The binder covers a mostly helical surface of L-2-amino-thiazoline-4-carboxylic acid hydrolase from Desulfobacterales, where aromatic and aliphatic side chains lie among a few charged ones. The starting design is a 63-residue minibinder that meets this surface mainly through its second and third helices. Every structure and change in binding described here is a computational prediction, not an observation.

Target sequence, possibly one domain of the enzyme: MEQAIPIEECAKQRLQVLVYAFTLFTKNLMEEGVDREKVKRASDKVWTIMGGLAAEQMKPLFGESITIASLEQVGAIAEQVHGIEVKRETSESGIRTEFIECPWQKATTELNVPKDWRFCATGHVAFTETLFKGLNPKSSYKLTKAMPDGDQICEGITSV

Starting binder: SFFESLAKEIRESALKALKKTPPNSNEAKYLEFIIELLDSDDEDDRLIAILFYFFFLFFFFFN

Folding the sequences together gives this model.
């Protein structure tokens, strides 16, 4: 049965529409004078809640033994769902993640969002740390490089 | 005035959705946050609520 768009491609298109529409609306609000710090705080809170939801969804998939290897798989699933491409280095003590392609970074760049109005770095940390802590309270996540901060790439470090 | 009318409709929609949502769930926390912003005296909070309510609808209820 030929369909106009396969389900996987439809999911990618929905994500792109959401990311672009959200990015454009956020930019327009701040252009109209809405307080940037209020927008940032709301964004961080939303991503924290989203991280908690993701943790609830992931728990049945990984059981009770949440190791660094399990967190690597959790991260990979979250990145696939959000359309994020990464390079990853994992050891017994931690995970180093390089973020190669991100729909949010592309949208903010293509829509010419000023760097001061880009909240993806703190939102990403809010989501990811909440997700990992929800699965293993001893875990820690830090974003050590962020393109909105002037770095050439985004880089995250996960430890247990 | 269009945005104030929209804010009222969104508040009613969020309250209806909250009643269908398990208490203390992350989905409920999101809706409660939206309603809190909509009840603010600050117009910026109400505009922010509109933005994140449409994000919620698009991501959670229509996917």
């Amino acid at each position: 049965m030929e369909q106009a768009i396969p389900i996987e491609e439809c999911a990618k298109q929905r994500l792109q529409v959401l990311v672009y529409a959200f990015t454009l609306f956020t930019k327009n609000l701040m252009e109209e004078g809405v307080d940037r710090e209020k927008v940032k705080r709301a964004s961080d809170k939303v991503w924290t809640i989203m991280g908690g939801l993701a943790a609830e969804q992931m728990k049945p998939l990984f059981g009770e033994s949440i190791t660094i290897a399990s967190l690597e798989q959790v991260g990979a699933i979250a990145e696939q769902v959000h359309g994020i491409e990464v390079k990853r280095e994992t050891s017994e003590s931690g995970i180093r993640t390089e973020f190669i392609e991100c729909p949010w970074q592309k949208a903010t760049t293509e829509l010419n969002v000023p760097k001061d109005w880009r909240f993806c770095a703190t939102g990403h940390v809010a989501f990811t740390e909440t997700l990992f802590k929800g699965l293993n309270p001893k875990s820690s996540y830090k974003l050590t490089k962020a393109m909105p901060d002037g770095d050439q790439i985004c880089e995250g470090i996960t430890s247990v | 005035s269009f945005f104030e009318s929209l804010a009222k409709e969104i508040r009613e929609s969020a309250l209806k959705a909250l009643k269908k949502t398990p208490p203390n769930s992350n989905e409920a926390k999101y809706l409660e946050f939206i309603i809190e912003l909509l009840d603010s005296d600050d117009e910026d909070d109400r505009l922010i609520a509109i933005l994140f309510y449409f994000f919620f609808l698009f991501f959670f209820f229509f996917n």

Each round applies several substitutions to the current lead, the best design so far. Residues belong to the binder unless identified as the target's.

Round 1 tries Asp45→Tyr and Leu47→Asn in helix 3. Asp45 forms a salt bridge with target Lys38, while Leu47 only grazes target Leu29 and Val34. Predicted binding is essentially unchanged, and the starting design stays. Tyr45 rests against target Lys38 and neighbouring Asp44 takes over the salt bridge, which may offset the lost charge.

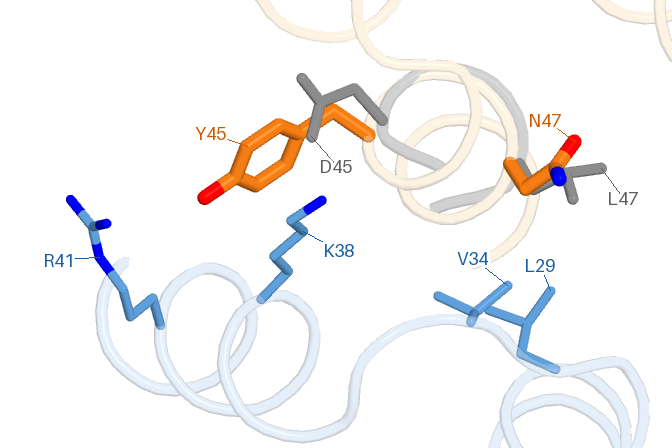
Asp45→Tyr and Leu47→Asn near target Leu29, Val34, Lys38 and Arg41, with old side chains gray, new ones orange and target residues blue. Dashes in these pictures mark polar contacts in a single prediction; the text goes by what most predictions agree on, which may be fewer bonds.

Round 2 combines Asp42→Glu in a loop with Leu51→Asp and Phe59→Ile in helix 3. Asp42 pairs with target Lys38; Leu51 touches target Phe22, Phe25, Thr26 and Leu29; Phe59 meets target Leu18 and Met50. The result is a large predicted loss. Glu42 keeps the salt bridge, but Asp51 loses target Phe22 and Thr26, and Ile59 loses target Leu18. Placing a carboxylate among nonpolar side chains is probably part of the cost.

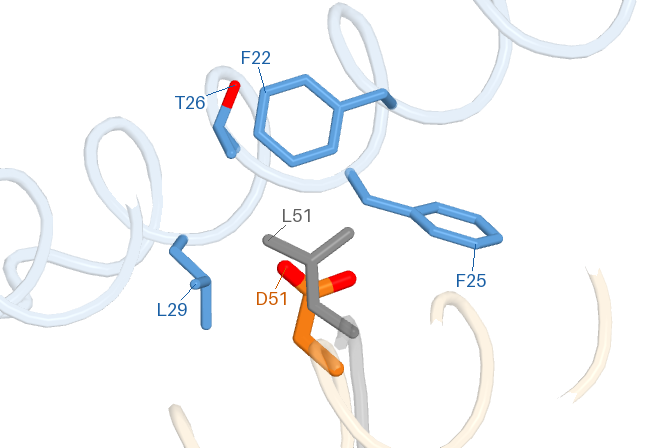
Leu51→Asp beside target Phe22, Phe25, Thr26 and Leu29.

Round 3 makes Asp42→Glu, Asp45→Phe and Phe52→Gln. Both aspartates pair with target Lys38, and Phe52, in helix 3, sits among target Phe22, Ala42, Ser43 and Val46. By the model, the variant is far less likely to bind. It cannot be placed reliably, so contacts offer no explanation, though a polar amide seems ill suited to this largely nonpolar pocket.

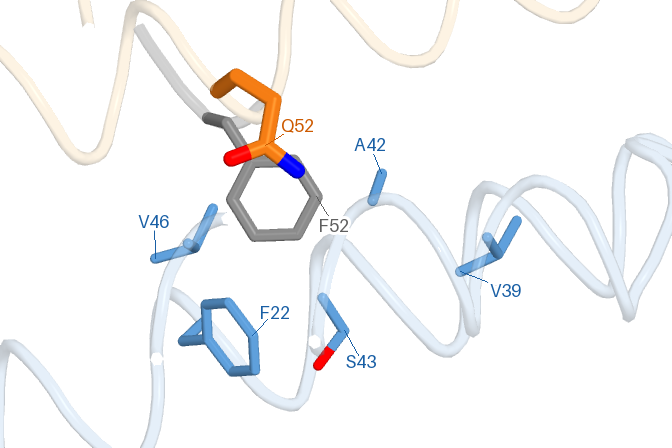
Phe52→Gln with target Phe22, Ala42, Ser43 and Val46.

Round 4 brings Asp44→Gln, Leu51→Ile and Phe59→Arg. Asp44, in helix 3, touches target Val34 and hydrogen-bonds to the backbone of target Asp35; Leu51 and Phe59 cover the patches around target Phe25 and Met50. This design underperforms badly in silico. Gln44 preserves the old contacts, while Ile51 loses target Thr26 and Arg59 loses target Leu18. A charge on the nonpolar patch is a plausible contributor.

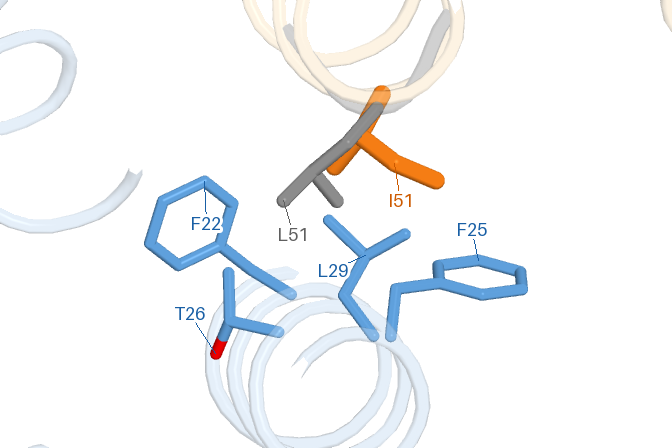
Leu51→Ile against target Phe22, Phe25, Thr26 and Leu29.

Round 5 tests Leu47→Ile, Leu51→Tyr and Phe58→Leu, all in helix 3. Leu47 hardly reaches the target, Leu51 lies on the patch around target Phe25, and Phe58 touches target Leu18. The model sees little difference, so the lead stands. Tyr51 contacts target Phe25, Asn28 and Leu29 and hydrogen-bonds to target Glu32. Ile47 reaches target Val34, but Leu58 makes only faint contact, so gains and losses may cancel.

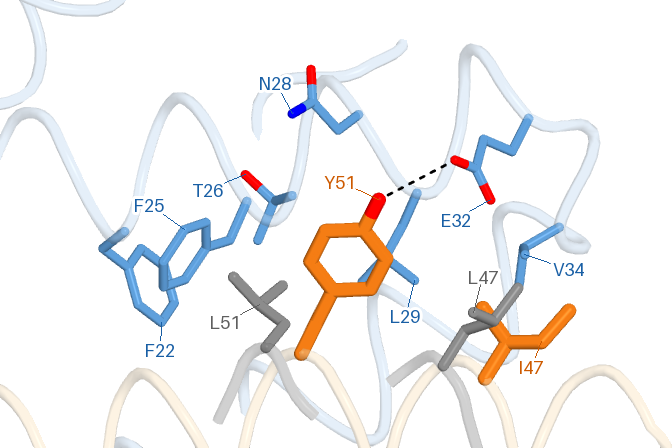
Leu51→Tyr and Leu47→Ile near target Phe25, Asn28, Leu29, Glu32 and Val34.

Round 6 pairs Phe58→Leu with Phe59→Tyr. Both original rings touch target Leu18, and Phe59 also meets target Met50. The pair is predicted to improve binding and is carried forward in the current lead. Leu58 still touches target Leu18, while Tyr59 keeps target Met50 and hydrogen-bonds to target His82. Adding a hydroxyl while retaining the ring may help, although neither substitution is tested alone.

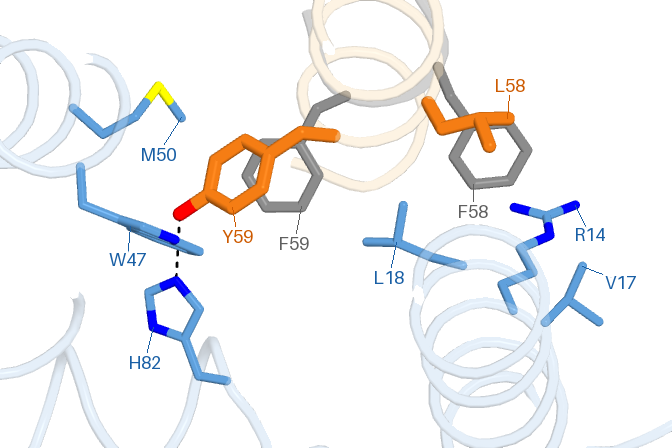
Phe59→Tyr and Phe58→Leu with target Leu18, Met50 and His82.

Round 7 introduces Tyr59→His and Phe60→Tyr. Tyr59 contacts target Met50 and His82, and its helix 3 neighbour Phe60 lies against target Met50 and Leu53. A large predicted loss follows. His59 keeps target Met50 without the hydrogen bond, and Tyr60 finds no lasting partner, suggesting that this end of the helix is less well seated.

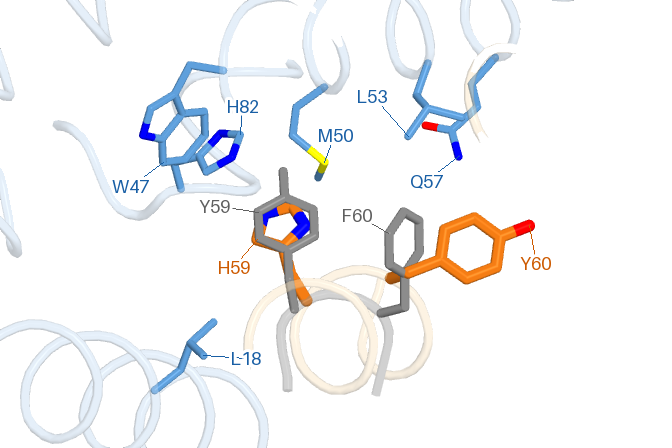
Tyr59→His and Phe60→Tyr near target Met50, Leu53 and His82.

Round 8 makes Asn26→Ser and Glu27→Lys in helix 2, along with Leu51→Tyr. Asn26 touches target Leu53 and hydrogen-bonds to target Glu56 and the backbone of target Gly52. Glu27 brushes target Leu53, and Leu51 has its original contacts. The variant outperforms the current lead in silico and replaces it.

Ser26 hydrogen-bonds to the backbone of target Leu53 and engages target Glu56 through both side chain and backbone, while Lys27 has no persistent contact. Tyr51 lies on target Phe25, Asn28 and Leu29, and Leu47 and Ile48 also close onto that leucine. Since Tyr51 was part of a neutral result in round 5, the helix 2 changes may matter here, but the backgrounds differ.

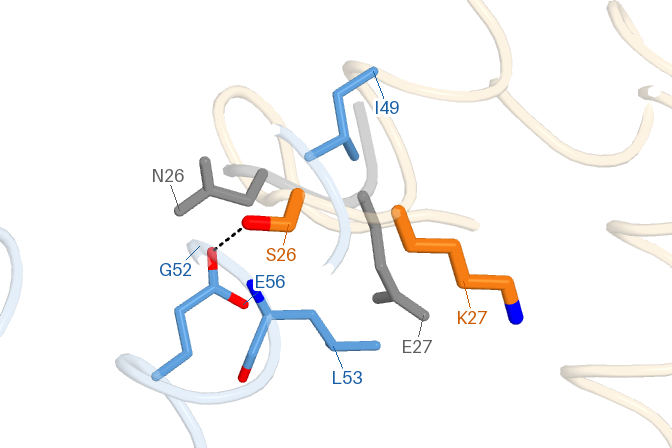
Asn26→Ser and Glu27→Lys beside target Ile49, Gly52, Leu53 and Glu56.

Round 9 applies Asp42→Leu, Asp44→Asn and Tyr59→Val. Asp42 pairs with target Lys38, Asp44 touches target Val34, and Tyr59 now spans target Leu18, Met50 and Leu53. Together they are predicted to impair binding severely. No dependable complex emerges, leaving the removal of two acids and a broad ring as possible causes.

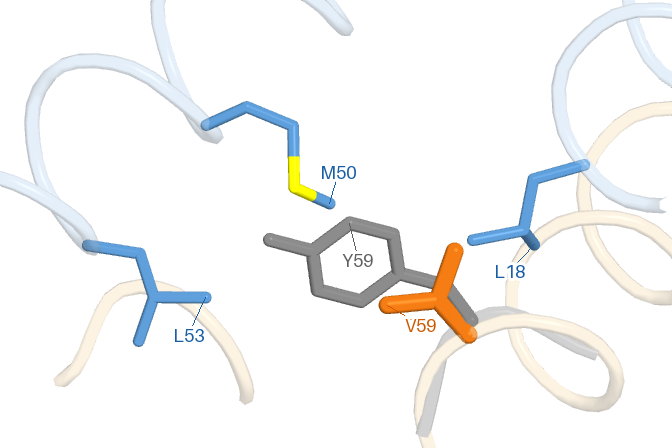
Tyr59→Val, overlaid on the earlier design's pose, with target Leu18, Met50 and Leu53.

Round 10 changes two neighbours, Tyr51→Trp and Phe52→Leu. Tyr51 covers target Phe25, Asn28 and Leu29; Phe52 fills the pocket of target Phe22, Thr26, Ala42, Ser43 and Val46. The variant is less likely to bind, by the model. Leu52 retains only target Val46, while Trp51 spreads onto target Phe22, Thr26, Val39 and Ser43. The larger neighbour apparently cannot make up for the missing ring.

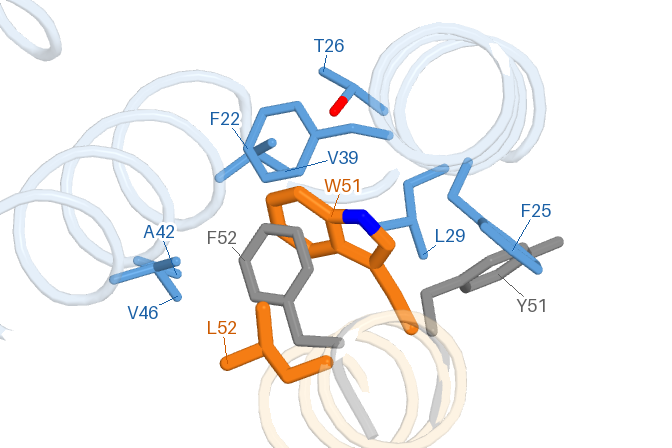
Tyr51→Trp and Phe52→Leu among target Phe22, Phe25, Thr26, Val39 and Val46.

Round 11 tries Lys29→Leu in helix 2 and Phe54→Leu in helix 3, where the old residues touch target Ile49 and Phe25, respectively. In silico it is a draw, and the lead is kept. Each leucine retains its predecessor's partner, so ordinary nonpolar contact seems sufficient at both sites.

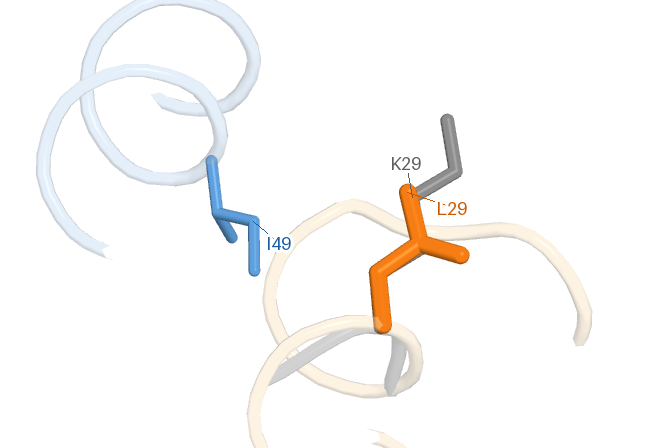
Lys29→Leu next to target Ile49.

Round 12 combines Phe33→Asn with Asp45→Asn. Phe33, in helix 2, rests on target Ala42 and Lys45, and Asp45 pairs with target Lys38. The model rates this design much less likely to bind and gives it no trustworthy placement. Because round 1 tolerates losing Asp45, suspicion falls more on the small polar residue at position 33.

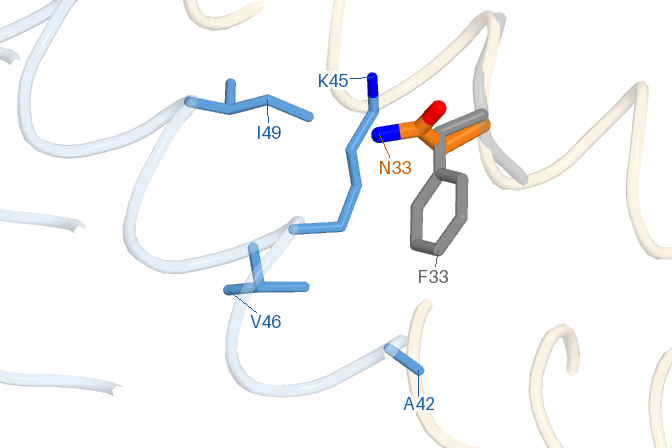
Phe33→Asn, overlaid on the earlier design's pose, with target Ala42, Lys45, Val46 and Ile49.

Round 13 makes Asn24→Gly, Phe33→Leu and Phe52→Tyr. Loop residue Asn24 skims target Glu56, Phe33 meets target Ala42 and Lys45, and Phe52 occupies its pocket. Predicted binding holds about level, and nothing is carried forward. Gly24 has no stable contact, and Leu33 touches target Lys45 and Ile49. Tyr52 stays in the pocket and hydrogen-bonds to target Thr26. Both replacements appear to preserve enough nonpolar packing.

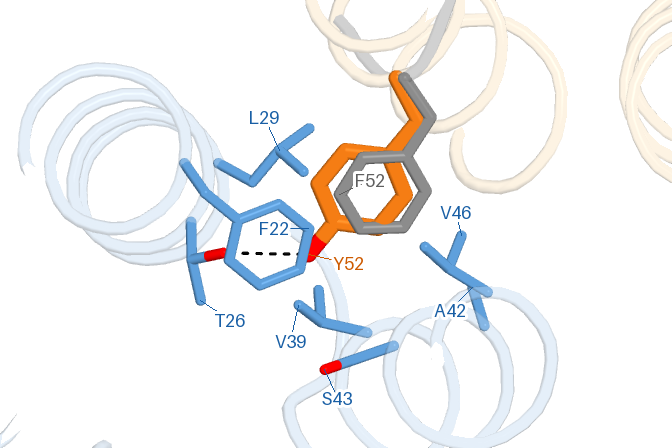
Phe52→Tyr amid target Phe22, Thr26, Leu29, Ala42 and Val46.

Round 14 places Phe55→Lys, Leu58→Ala and Phe62→Asp along helix 3. Phe55 contacts target Leu18, Phe22, Phe25 and Trp47; Leu58 now touches target Phe25; Phe62 lies on target Arg14, Val17 and Leu18. The predicted loss is large. With no reliable structure the cause is uncertain, but exchanging two rings for charges probably disrupts the hydrophobic face.

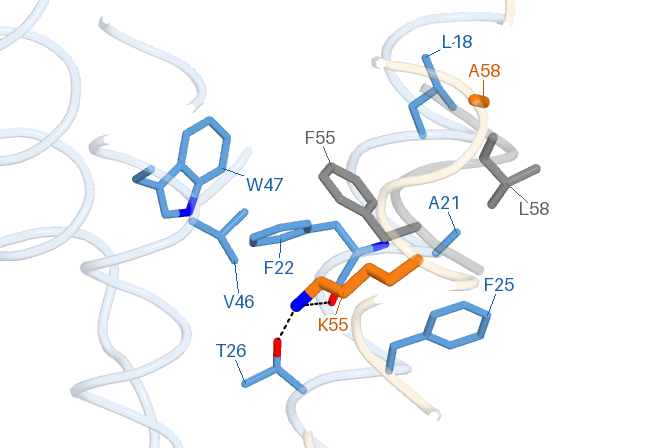
Phe55→Lys and Leu58→Ala with target Leu18, Phe22, Phe25 and Trp47.

Round 15 tests Asp44→His and Phe52→Ala. Asp44 touches target Val34, and Phe52 reaches between target Phe22 and Val46. The design underperforms in silico. His44 keeps target Val34, whereas Ala52 makes no sustained contact, so the vacated pocket is the likelier explanation.

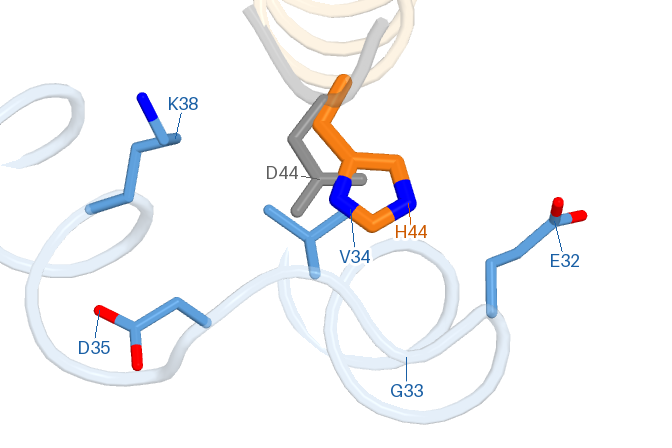
Asp44→His near target Gly33, Val34, Asp35 and Lys38.

Round 16 introduces Lys29→Pro, Asp44→Pro and Phe62→Leu. Lys29 meets target Ile49, Asp44 meets target Val34, and Phe62 covers target Arg14, Val17 and Leu18. These substitutions are predicted to impair binding greatly. Pro29 scarcely reaches its partner, Pro44 adds target Lys38, Leu62 keeps only target Val17, and Ser26 loses its hydrogen bonds to target Glu56. Proline may distort helix 2, compounding the reduced packing at position 62.

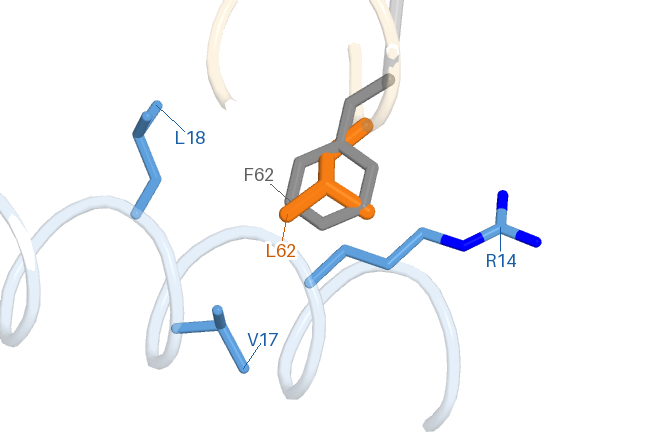
Phe62→Leu beside target Arg14, Val17 and Leu18.

Round 17 combines Phe52→Leu, Leu58→Met and Phe62→Glu. Phe52 fills its pocket, Leu58 touches target Phe25, and Phe62 covers the patch around target Val17. By the model, binding becomes far less likely. Met58 adds target Leu18 and Ala21, but Leu52 holds only target Val46 and Glu62 merely grazes target Arg14. Losing both rings seems to outweigh the methionine's longer reach.

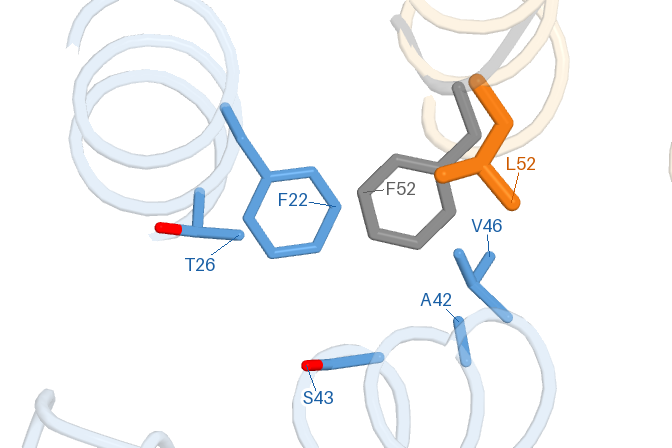
Phe52→Leu with target Phe22, Thr26, Ala42, Ser43 and Val46.

The best design overall comes from round 8 and outperforms the start in silico. It carries Asn26→Ser, Glu27→Lys, Leu51→Tyr, Phe58→Leu and Phe59→Tyr.

Final binder: SFFESLAKEIRESALKALKKTPPNSSKAKYLEFIIELLDSDDEDDRLIAIYFYFFFLLYFFFN

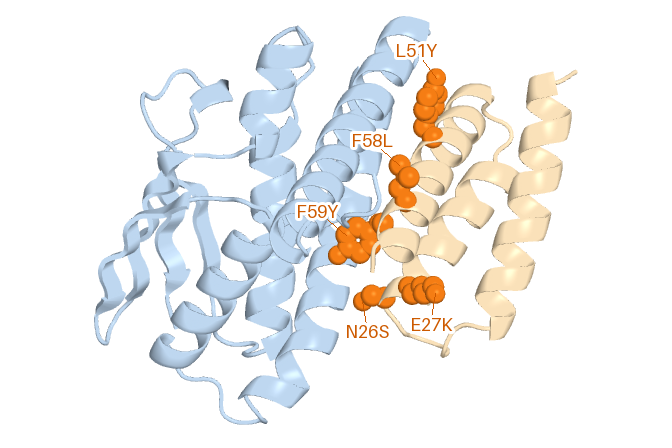
The final complex, with the target pale blue, the binder pale orange and side chains that differ from the start as orange spheres.

Against this target, the predictions favor an aromatic face on helix 3, though every positional preference is inferred from combined substitutions. Position 52 suits Phe or Tyr, filling the pocket between target Phe22 and Val46. Phe55, Phe60 and Phe62 extend the nonpolar cover, and position 59 suits Phe or Tyr against target Leu18 and Met50. Position 51 accepts Leu or Tyr beside target Phe25 and Leu29, while leucine can stand in for the rings at 33, 54 and 58.

At the edges, the predictions favor a small hydrogen-bonding residue at 26, facing target Glu56, and acidic side chains among positions 42, 44 and 45 to pair with target Lys38. They argue against charges on the hydrophobic face, a small polar residue at 33, proline in the contacting helices, and smaller or nonaromatic replacements for the rings at 52, 59 and 62.